# Nanobody design against the very short patch repair endonuclease of Acidovorax carolinensis

Target sequence: MADVVSVAVRSAMMAGIKGKNTKLEMLVRKALFAEGYRFRLHRKDLPGSPDIVLPRRKVAIFVHGCFWHAHQGCRLAKLPATRPDFWREKLGRNAARDEAAVSALSLQGWRVLVIWECYLRQQRGLPEIAAAVSNWIAQGMNVGQLVAASAAHPA

Starting nanobody, numbered sequentially rather than by an antibody scheme: DVQLVESGGGLVQPGGSLRLSCAASGDTSSLNIMGWYRQAPGKQRELVATIGLLGRRKYADSVKGRFTISRDNAKNTVYLQMNSLRPEDTAVYYCNARFFAGGELTPGYWGQGTLVTVSS

Here is the predicted structure of the unmutated complex.
């Protein structure tokens, strides 16, 4: 029993250097669990190693920190004042990998939902997050995003 | 099959603006990346801008800050807002829409092109 989460925990710890992604992922997992979803974590056999997978519904979920994943047009993704070209290139490579993973998952028949940090920060609690995911699943779209609802941040 | 129909081209003075539209129709459920390329006489077709399924935009250096690509996924339409136009922007502009087949990104579908002329 004591080592049930050791692989997933080690992967999250190695990713923790990159900021708040572990906490954001935990919020989404708690919301889904409260709604009775059955899910698997960090499917490394899938393109991009989605953070959360709903196998029965063939849905892959990514929980993205806005800075690390270079969320275009988002104030949470502003480049540091120092070495902006270095950060632009480094974060640009991350964004390119994200797009490639979504495309590869779509070709394998997966539906893909990206949940952004800016969206999660606007939610008051787990029920709103769970409702947004459930609504997206019900709509039948192949690719979607949950982003902040502020018109003050369009690119 | 997918059909791409461009519109919005024309003659404009330097410093002017145009907005190109490209509507995709047919079996559009597999489309991933949409974009604009241009070809001036005697030159190779070059990338202008692309936009992915997640809304990530990419621009040629020559148009950054002047051109804006956007996408309406519900209408399967991509737009190119062209501001501060220069004579060197004169070209036939082609819409492109790509999808993956066999794990590789296809050359995709192309429109017939719309002419943009920037001249005094």
């Amino acid at each position: 029993m004591a080592d049930v989460v050791s692989v997933a925990v080690r992967s999250a710890m190695m990713a923790g250097i990159k900021g708040k992604n572990t906490k954001l992922e935990m919020l989404v997992r708690k919301a889904l669990f409260a709604e009775g979803y059955r899910f698997r974590l960090h499917r490394k056999d899938l393109p991009g190693s989605p953070d959360i997978v709903l196998p029965r519904r063939k849905v892959a979920i990514f929980v993205h920190g806005c800075f690390w994943h270079a969320h275009q047009g988002c104030r949470l993704a502003k480049l540091p004042a120092t070495r902006p070209d270095f950060w632009r290139e480094k974060l640009g490579r991350n964004a390119a990998r994200d797009e490639a993973a979504v495309s590869a998952l779509s070709l394998q028949g997966w539906r893909v939902l990206v949940i952004w940090e800016c969206y999660l920060r606007q939610q008051r609690g787990l029920p709103e997050i769970a409702a947004a995911v459930s609504n997206w699943i019900a709509q039948g779209m192949n690719v979607g995003q949950l982003v902040a609802a502020s018109a003050a941040h369009p690119a | 099959d997918v059909q791409l129909v461009e519109s919005g081209g024309g003659l404009v003075q330097p410093g002017g603006s145009l907005r190109l539209s490209c509507a995709a129709s047919g079996d559009t459920s597999s489309l991933n990346i949409m974009g604009w390329y241009r070809q001036a006489p005697g030159k190779q077709r070059e990338l202008v801008a692309t936009i992915g399924l997640l809304g990530r935009r990419k621009y040629a250096d020559s148009v950054k800050g002047r051109f804006t690509i956007s996408r309406d996924n519900a209408k399967n339409t991509v737009y190119l807002q062209m501001n501060s136009l220069r004579p060197e922007d004169t070209a036939v502009y082609y819409c492109n829409a790509r999808f993956f087949a066999g794990g590789e990104l296809t050359p995709g579908y192309w429109g017939q092109g719309t002419l943009v002329t920037v001249s005094s």

Every structure and binding outcome described here is computed, not measured.

## CDR2 and CDR3 along the target's helix and strands

Predicted affinity following L54H/F100T turns out lower than that of the reference, the best design so far and here the starting nanobody. In CDR2, the binder's L54 rests against the target's V102, V114 and Q145, and its backbone hydrogen-bonds to Q145. In CDR3, its F100 lies on the target's helical S103 and L107. The mutant cannot be placed reliably on the target. Both substitutions make a hydrophobic side chain more polar, which plausibly weakens packing, but their effects cannot be separated.

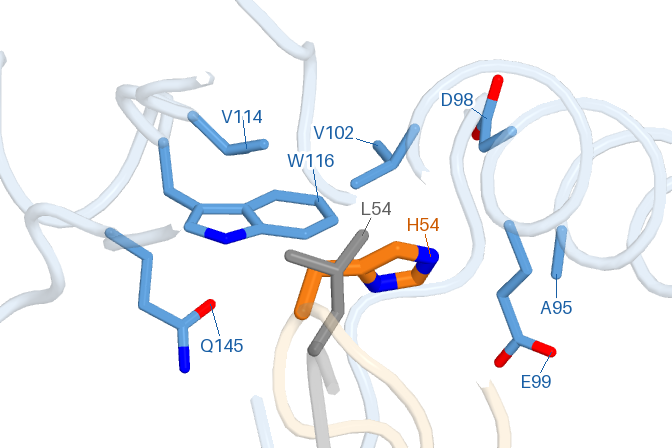
L54H near the target's V102, V114 and Q145, with the old side chain gray, the new one orange and target residues blue. Each close-up shows one of several predicted models, with close polar atoms joined by dashes; the text counts only contacts that most of the models share.

In the event of R56L/F100H, affinity for the target will probably stay put. In CDR2, the binder's R56 hydrogen-bonds to the backbone of target A70 and leans on A95. Leucine loses that bond but packs against A95 and E99, and the backbones of binder residues 55 and 56 now bond to E99. Histidine at binder position 100 keeps target S103 but leaves L107. Gains and losses seem to cancel, and the reference is unchanged.

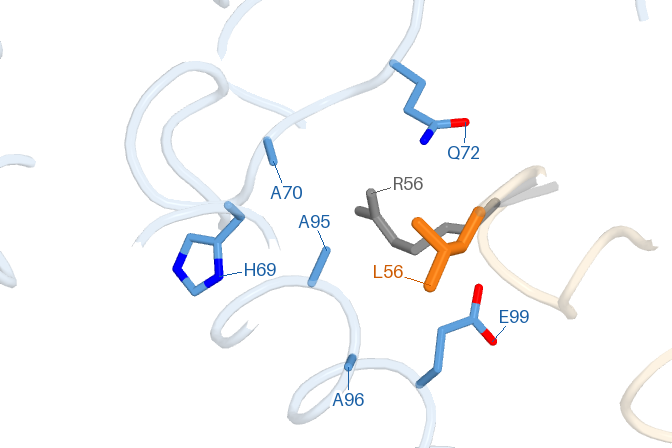
R56L beside the target's A70, A95 and E99.

In terms of binding the target, L54A/G55D/F100L presumably makes the binder inferior to the reference. No dependable binding arrangement emerges. Alanine removes most of the leucine that meets the target's V102 and V114, and position 100 loses its aromatic ring. Aspartate adds a charge where the binder's G55 only skims target Q72 and Q145. Any of these could be responsible, and none is kept.

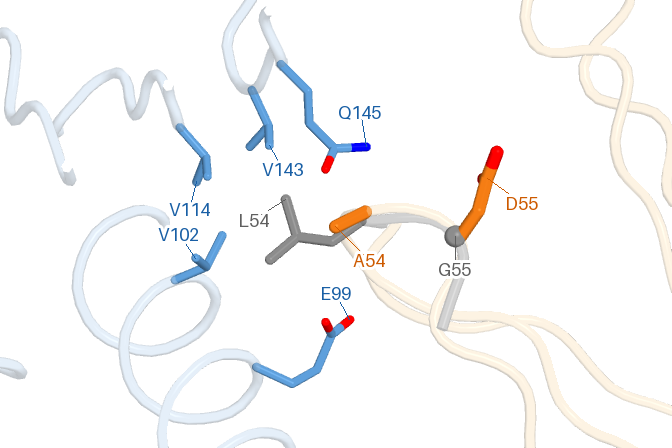
L54A/G55D laid onto the earlier design's pose, near the target's E99, V102, V114 and Q145.

## The edge of the site and the region around target E99

Computed affinity following S29K/A101V turns out higher, and this mutant becomes the reference. In CDR1, the binder's S29 only grazes target N142, and lysine does little more, brushing S106 as well. CDR3 position 101 has no lasting contact as alanine or valine. Elsewhere, the binder's N32 settles against target E99, while its F100 lifts off S103. These small shifts do not clearly explain the gain.

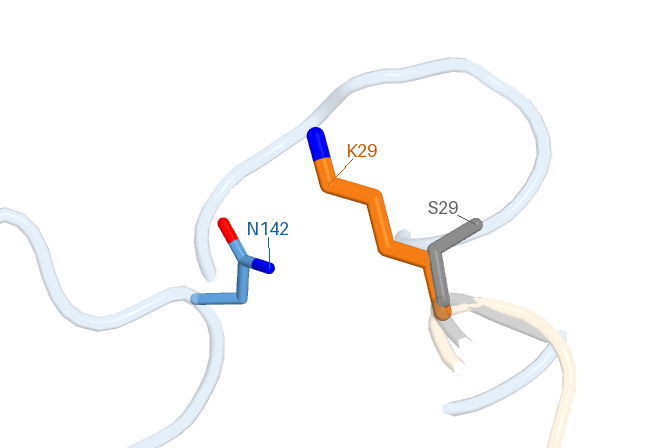
S29K near the target's N142, with the old binder laid onto the new pose.

In the event of G52S/R57T/T106G, affinity for the target will probably increase greatly, and all three substitutions are carried forward. In CDR2, the binder's G52 hardly reaches target E99, whereas serine packs against it and forms a hydrogen bond, a natural role for a hydroxyl beside a carboxylate. Threonine at binder position 57 gives up arginine's contacts with the target's terminal P154 and A155, keeps the backbone bond to Q72 and adds further hydrogen bonding there. CDR3 position 106 stays clear of the target.

The binder's R56 also moves its hydrogen bond from the backbone of target A70 to that of H69, and forms a salt bridge with E99. Binder N32 stops packing on target S103, and L53 loses its backbone bond to E99. The new polar network around E99 is a likely source of the gain, though no single substitution can claim it.

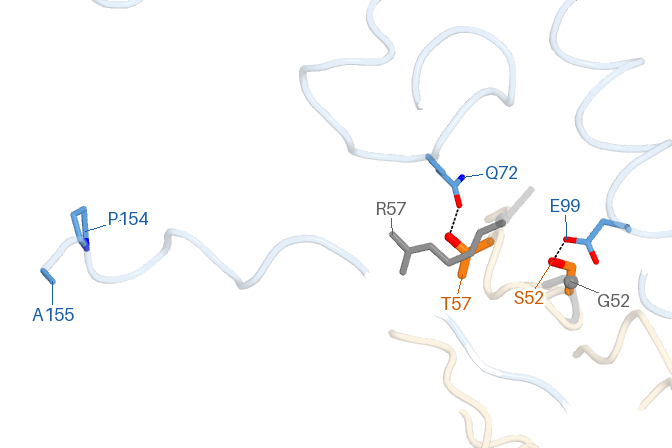
R57T and G52S with the target's Q72, E99, P154 and A155.

In terms of binding the target, S30G presumably makes the binder superior to the reference, which it replaces. Serine at this CDR1 position packs against target L107. Glycine instead makes a backbone hydrogen bond to target S103, and the neighbouring binder K29 takes over L107. Removing the side chain probably lets the loop adopt a shape that fits the helix more closely.

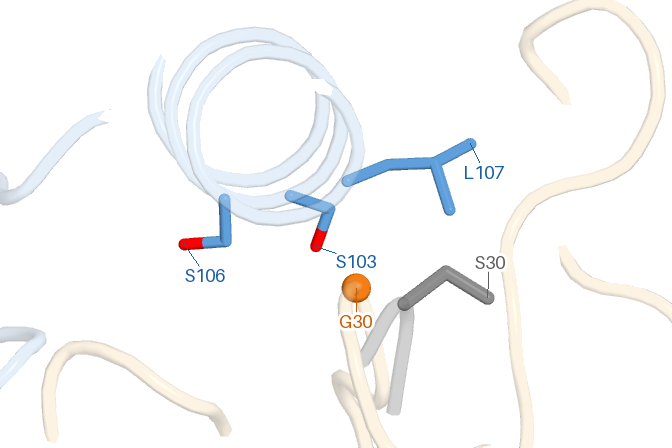
S30G beside the target's S103, S106 and L107.

## Side-chain size and charge in CDR1 and CDR2

Modelled affinity following S52G/R56Y turns out much lower. Glycine withdraws the binder's S52 hydroxyl from target E99. Tyrosine lies against the target's A70, Q72 and A95, but replaces neither arginine's salt bridge to E99 nor its bond to the H69 backbone. The binder's N32 also loses a bond to E99, G30 loses its bond to S103, and L53 leaves V143. Aromatic packing appears a poor exchange for the polar network, and the reference stands.

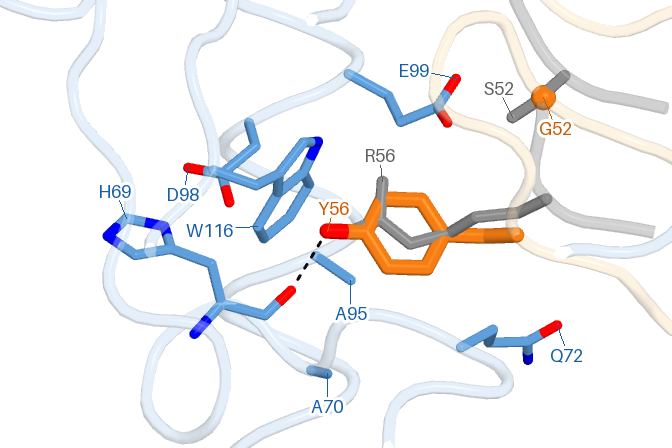
R56Y and S52G among the target's H69, A70, Q72, A95 and E99.

In the event of G30S/L54V, affinity for the target will probably decrease sharply. Restoring the binder's S30 trades the backbone bond to target S103 for packing on L107, undoing the earlier gain. In the reference, binder L54 touches the target's D98, E99, V102 and Q145, with backbone bonds to E99 and Q145. Valine retains only the V102 packing and the Q145 bond. Its shorter reach probably adds to the loss, and neither substitution is kept.

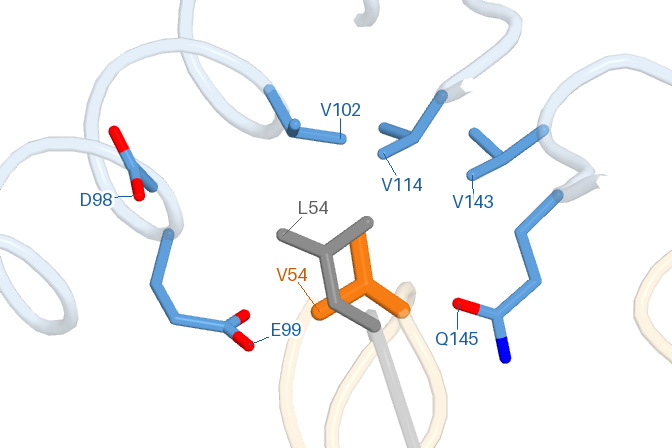
L54V against the target's D98, E99, V102 and Q145.

In terms of binding the target, G30D presumably makes the binder inferior to the reference. Aspartate packs on the target's S103 and L107, but glycine's backbone bond to S103 disappears, and the binder's F100 loses touch with that same serine. Neither serine nor aspartate supports this bond, which suggests that a side chain here interferes with the loop's fit. Glycine stays.

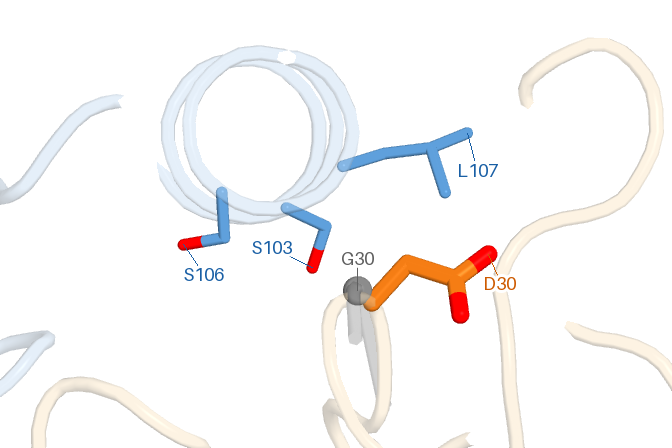
G30D next to the target's S103, S106 and L107.

Expected affinity following S52E/R56V turns out far lower, and the mutant is set aside. It has no credible placement on the target, so the explanation rests on the reference. There, glutamate at binder position 52 would bring a negative charge up to target E99, while valine at 56 would remove the positive charge that pairs with it. Repulsion and a lost salt bridge are both plausible causes.

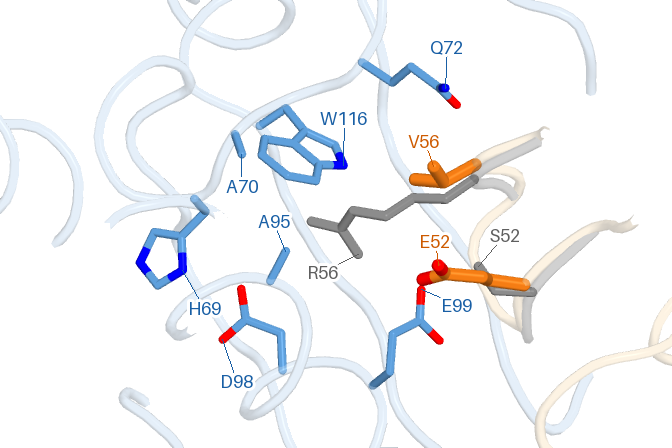
R56V and S52E laid onto the earlier design's pose, near the target's H69, A95 and E99.

In the event of S52K/L53Y, affinity for the target will probably decrease steeply. Again the complex cannot be modelled with confidence, and the reference holds. Lysine might seem a good partner for target E99, but it is much longer than the serine that fits there. Tyrosine enlarges the binder's L53, which nestles against the target's V102 and V143. Crowding at either position could explain the result.

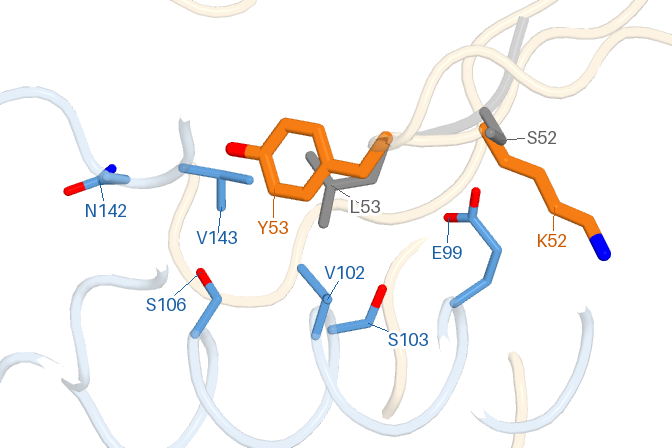
L53Y and S52K near the target's E99, V102 and V143.

## The loops along the helix and at target Q72

In terms of binding the target, G55S/F100Y presumably makes the binder superior to the reference, and both substitutions are adopted. Serine at binder position 55 only skims target Q72 and Q145, as glycine does. The binder's F100 by now lies on the target's E99, A100 and S103, and tyrosine keeps E99 and A100 while leaving S103. Neither added hydroxyl forms a new bond to the target, so the contacts leave this improvement unexplained.

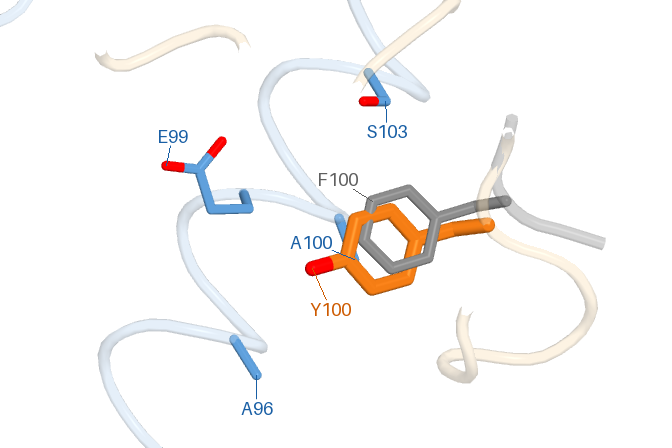
F100Y over the target's A96, E99, A100 and S103.

Predicted affinity following S52G/T57R turns out much lower, so the reference is retained. Arginine at binder position 57 keeps threonine's backbone bond to target Q72, but glycine at 52 loses serine's hold on E99. Although itself unchanged, the binder's R56 loses both its E99 salt bridge and its H69 backbone bond, and L53 slips off target V143. This reverses two substitutions from G52S/R57T/T106G and suggests that S52, T57 or both help position R56.

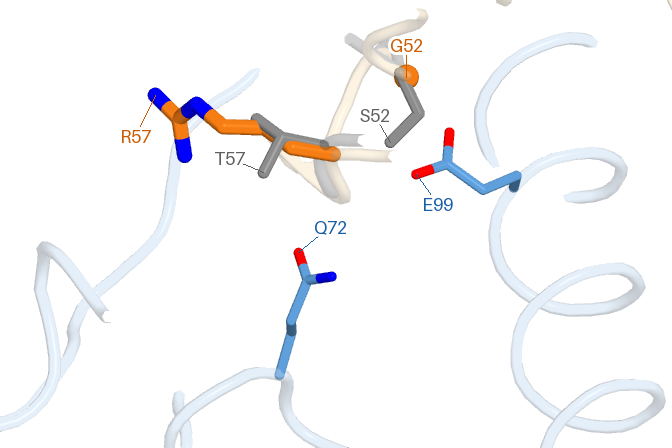
T57R and S52G with the target's Q72 and E99.

In the event of K29R, affinity for the target will probably stay put. Lysine and arginine at this CDR1 position both rest on target L107, likely through the hydrocarbon part of their long side chains. The charged tip seems to matter little, and the reference keeps lysine.

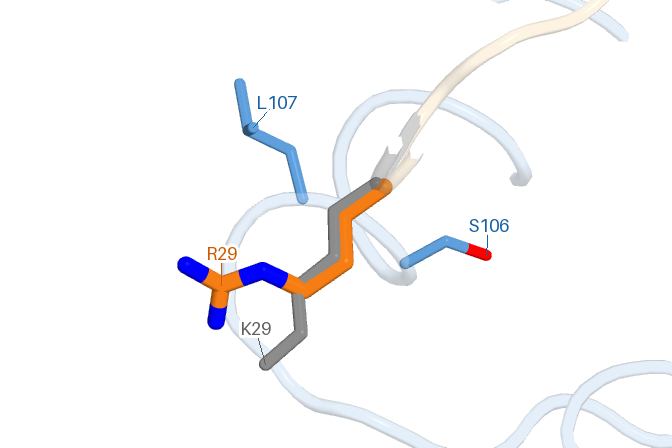
K29R beside the target's S106 and L107.

In terms of binding the target, K29R/N32S presumably makes the binder inferior to the reference. Arginine again rests on target L107, and because K29R alone is neutral, the loss points to N32S. The binder's N32 hydrogen-bonds to target S103 and to both the backbone and side chain of E99, whereas the shorter serine scarcely reaches S103. Binder Y100 shifts from E99 to S103, and extra packing by L53 on target S103 and L54 on V114 apparently fails to compensate.

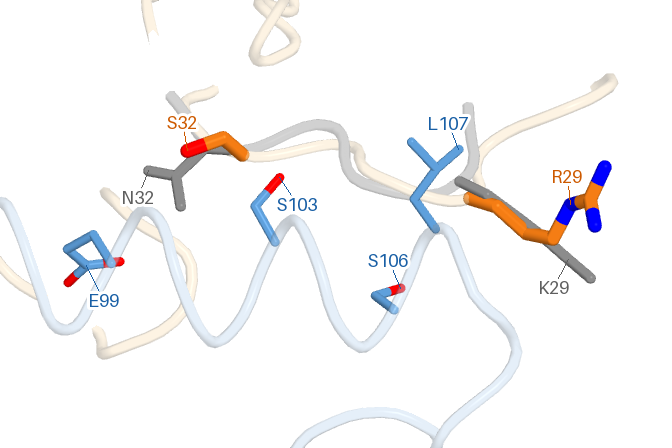
K29R and N32S along the target's E99, S103, S106 and L107.

## What the target wants from a binder

The best design overall is the G55S/F100Y mutant, which carries S29K/S30G/G52S/G55S/R57T/F100Y/A101V/T106G relative to the start. Its interface is modelled with confidence, and its predicted binding is far better than the starting nanobody's.

Final sequence: DVQLVESGGGLVQPGGSLRLSCAASGDTKGLNIMGWYRQAPGKQRELVATISLLSRTKYADSVKGRFTISRDNAKNTVYLQMNSLRPEDTAVYYCNARFYVGGELGPGYWGQGTLVTVSS

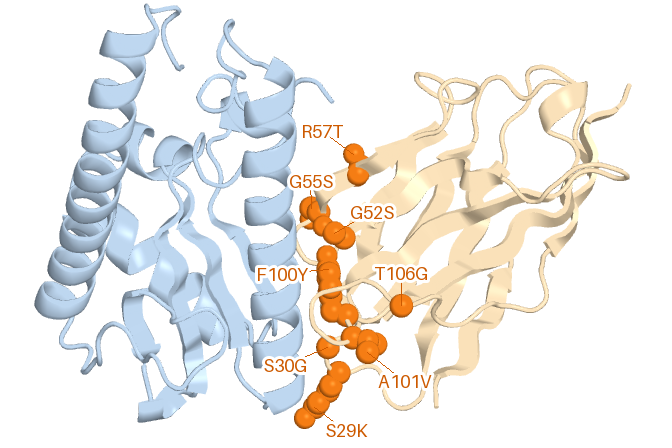
The final complex, with the target pale blue, the binder pale orange and side chains that differ from the start as orange spheres.

The predictions favor a binder organized around target E99. The nanobody surrounds it with an amide at N32, a small hydroxyl at S52, a positive charge at R56 and the backbones of L53 and L54. Arginine appears most valuable once its salt bridge is in place, since a mutant with leucine there is tolerated before it forms. Binder T57 bonds to target Q72 through its backbone and may help support this arrangement.

Beside this polar centre, the predictions favor leucines at binder positions 53 and 54, covering the target's V102, V143 and Q145. In CDR1, they favor glycine at 30 for its backbone bond to target S103, and accept lysine or arginine at 29 against L107. An aromatic ring at binder position 100 suits the helix at target E99 and A100, although tyrosine's contribution is not separated from that of S55. Binder V101 and G106 have no demonstrated role.

The clearest things to avoid are serine or aspartate at binder position 30 and shortening N32. Evidence from combined substitutions also argues against glycine or a long charged residue at 52, a bulky ring at 53, a smaller or more polar residue at 54, and giving up the salt bridge from R56.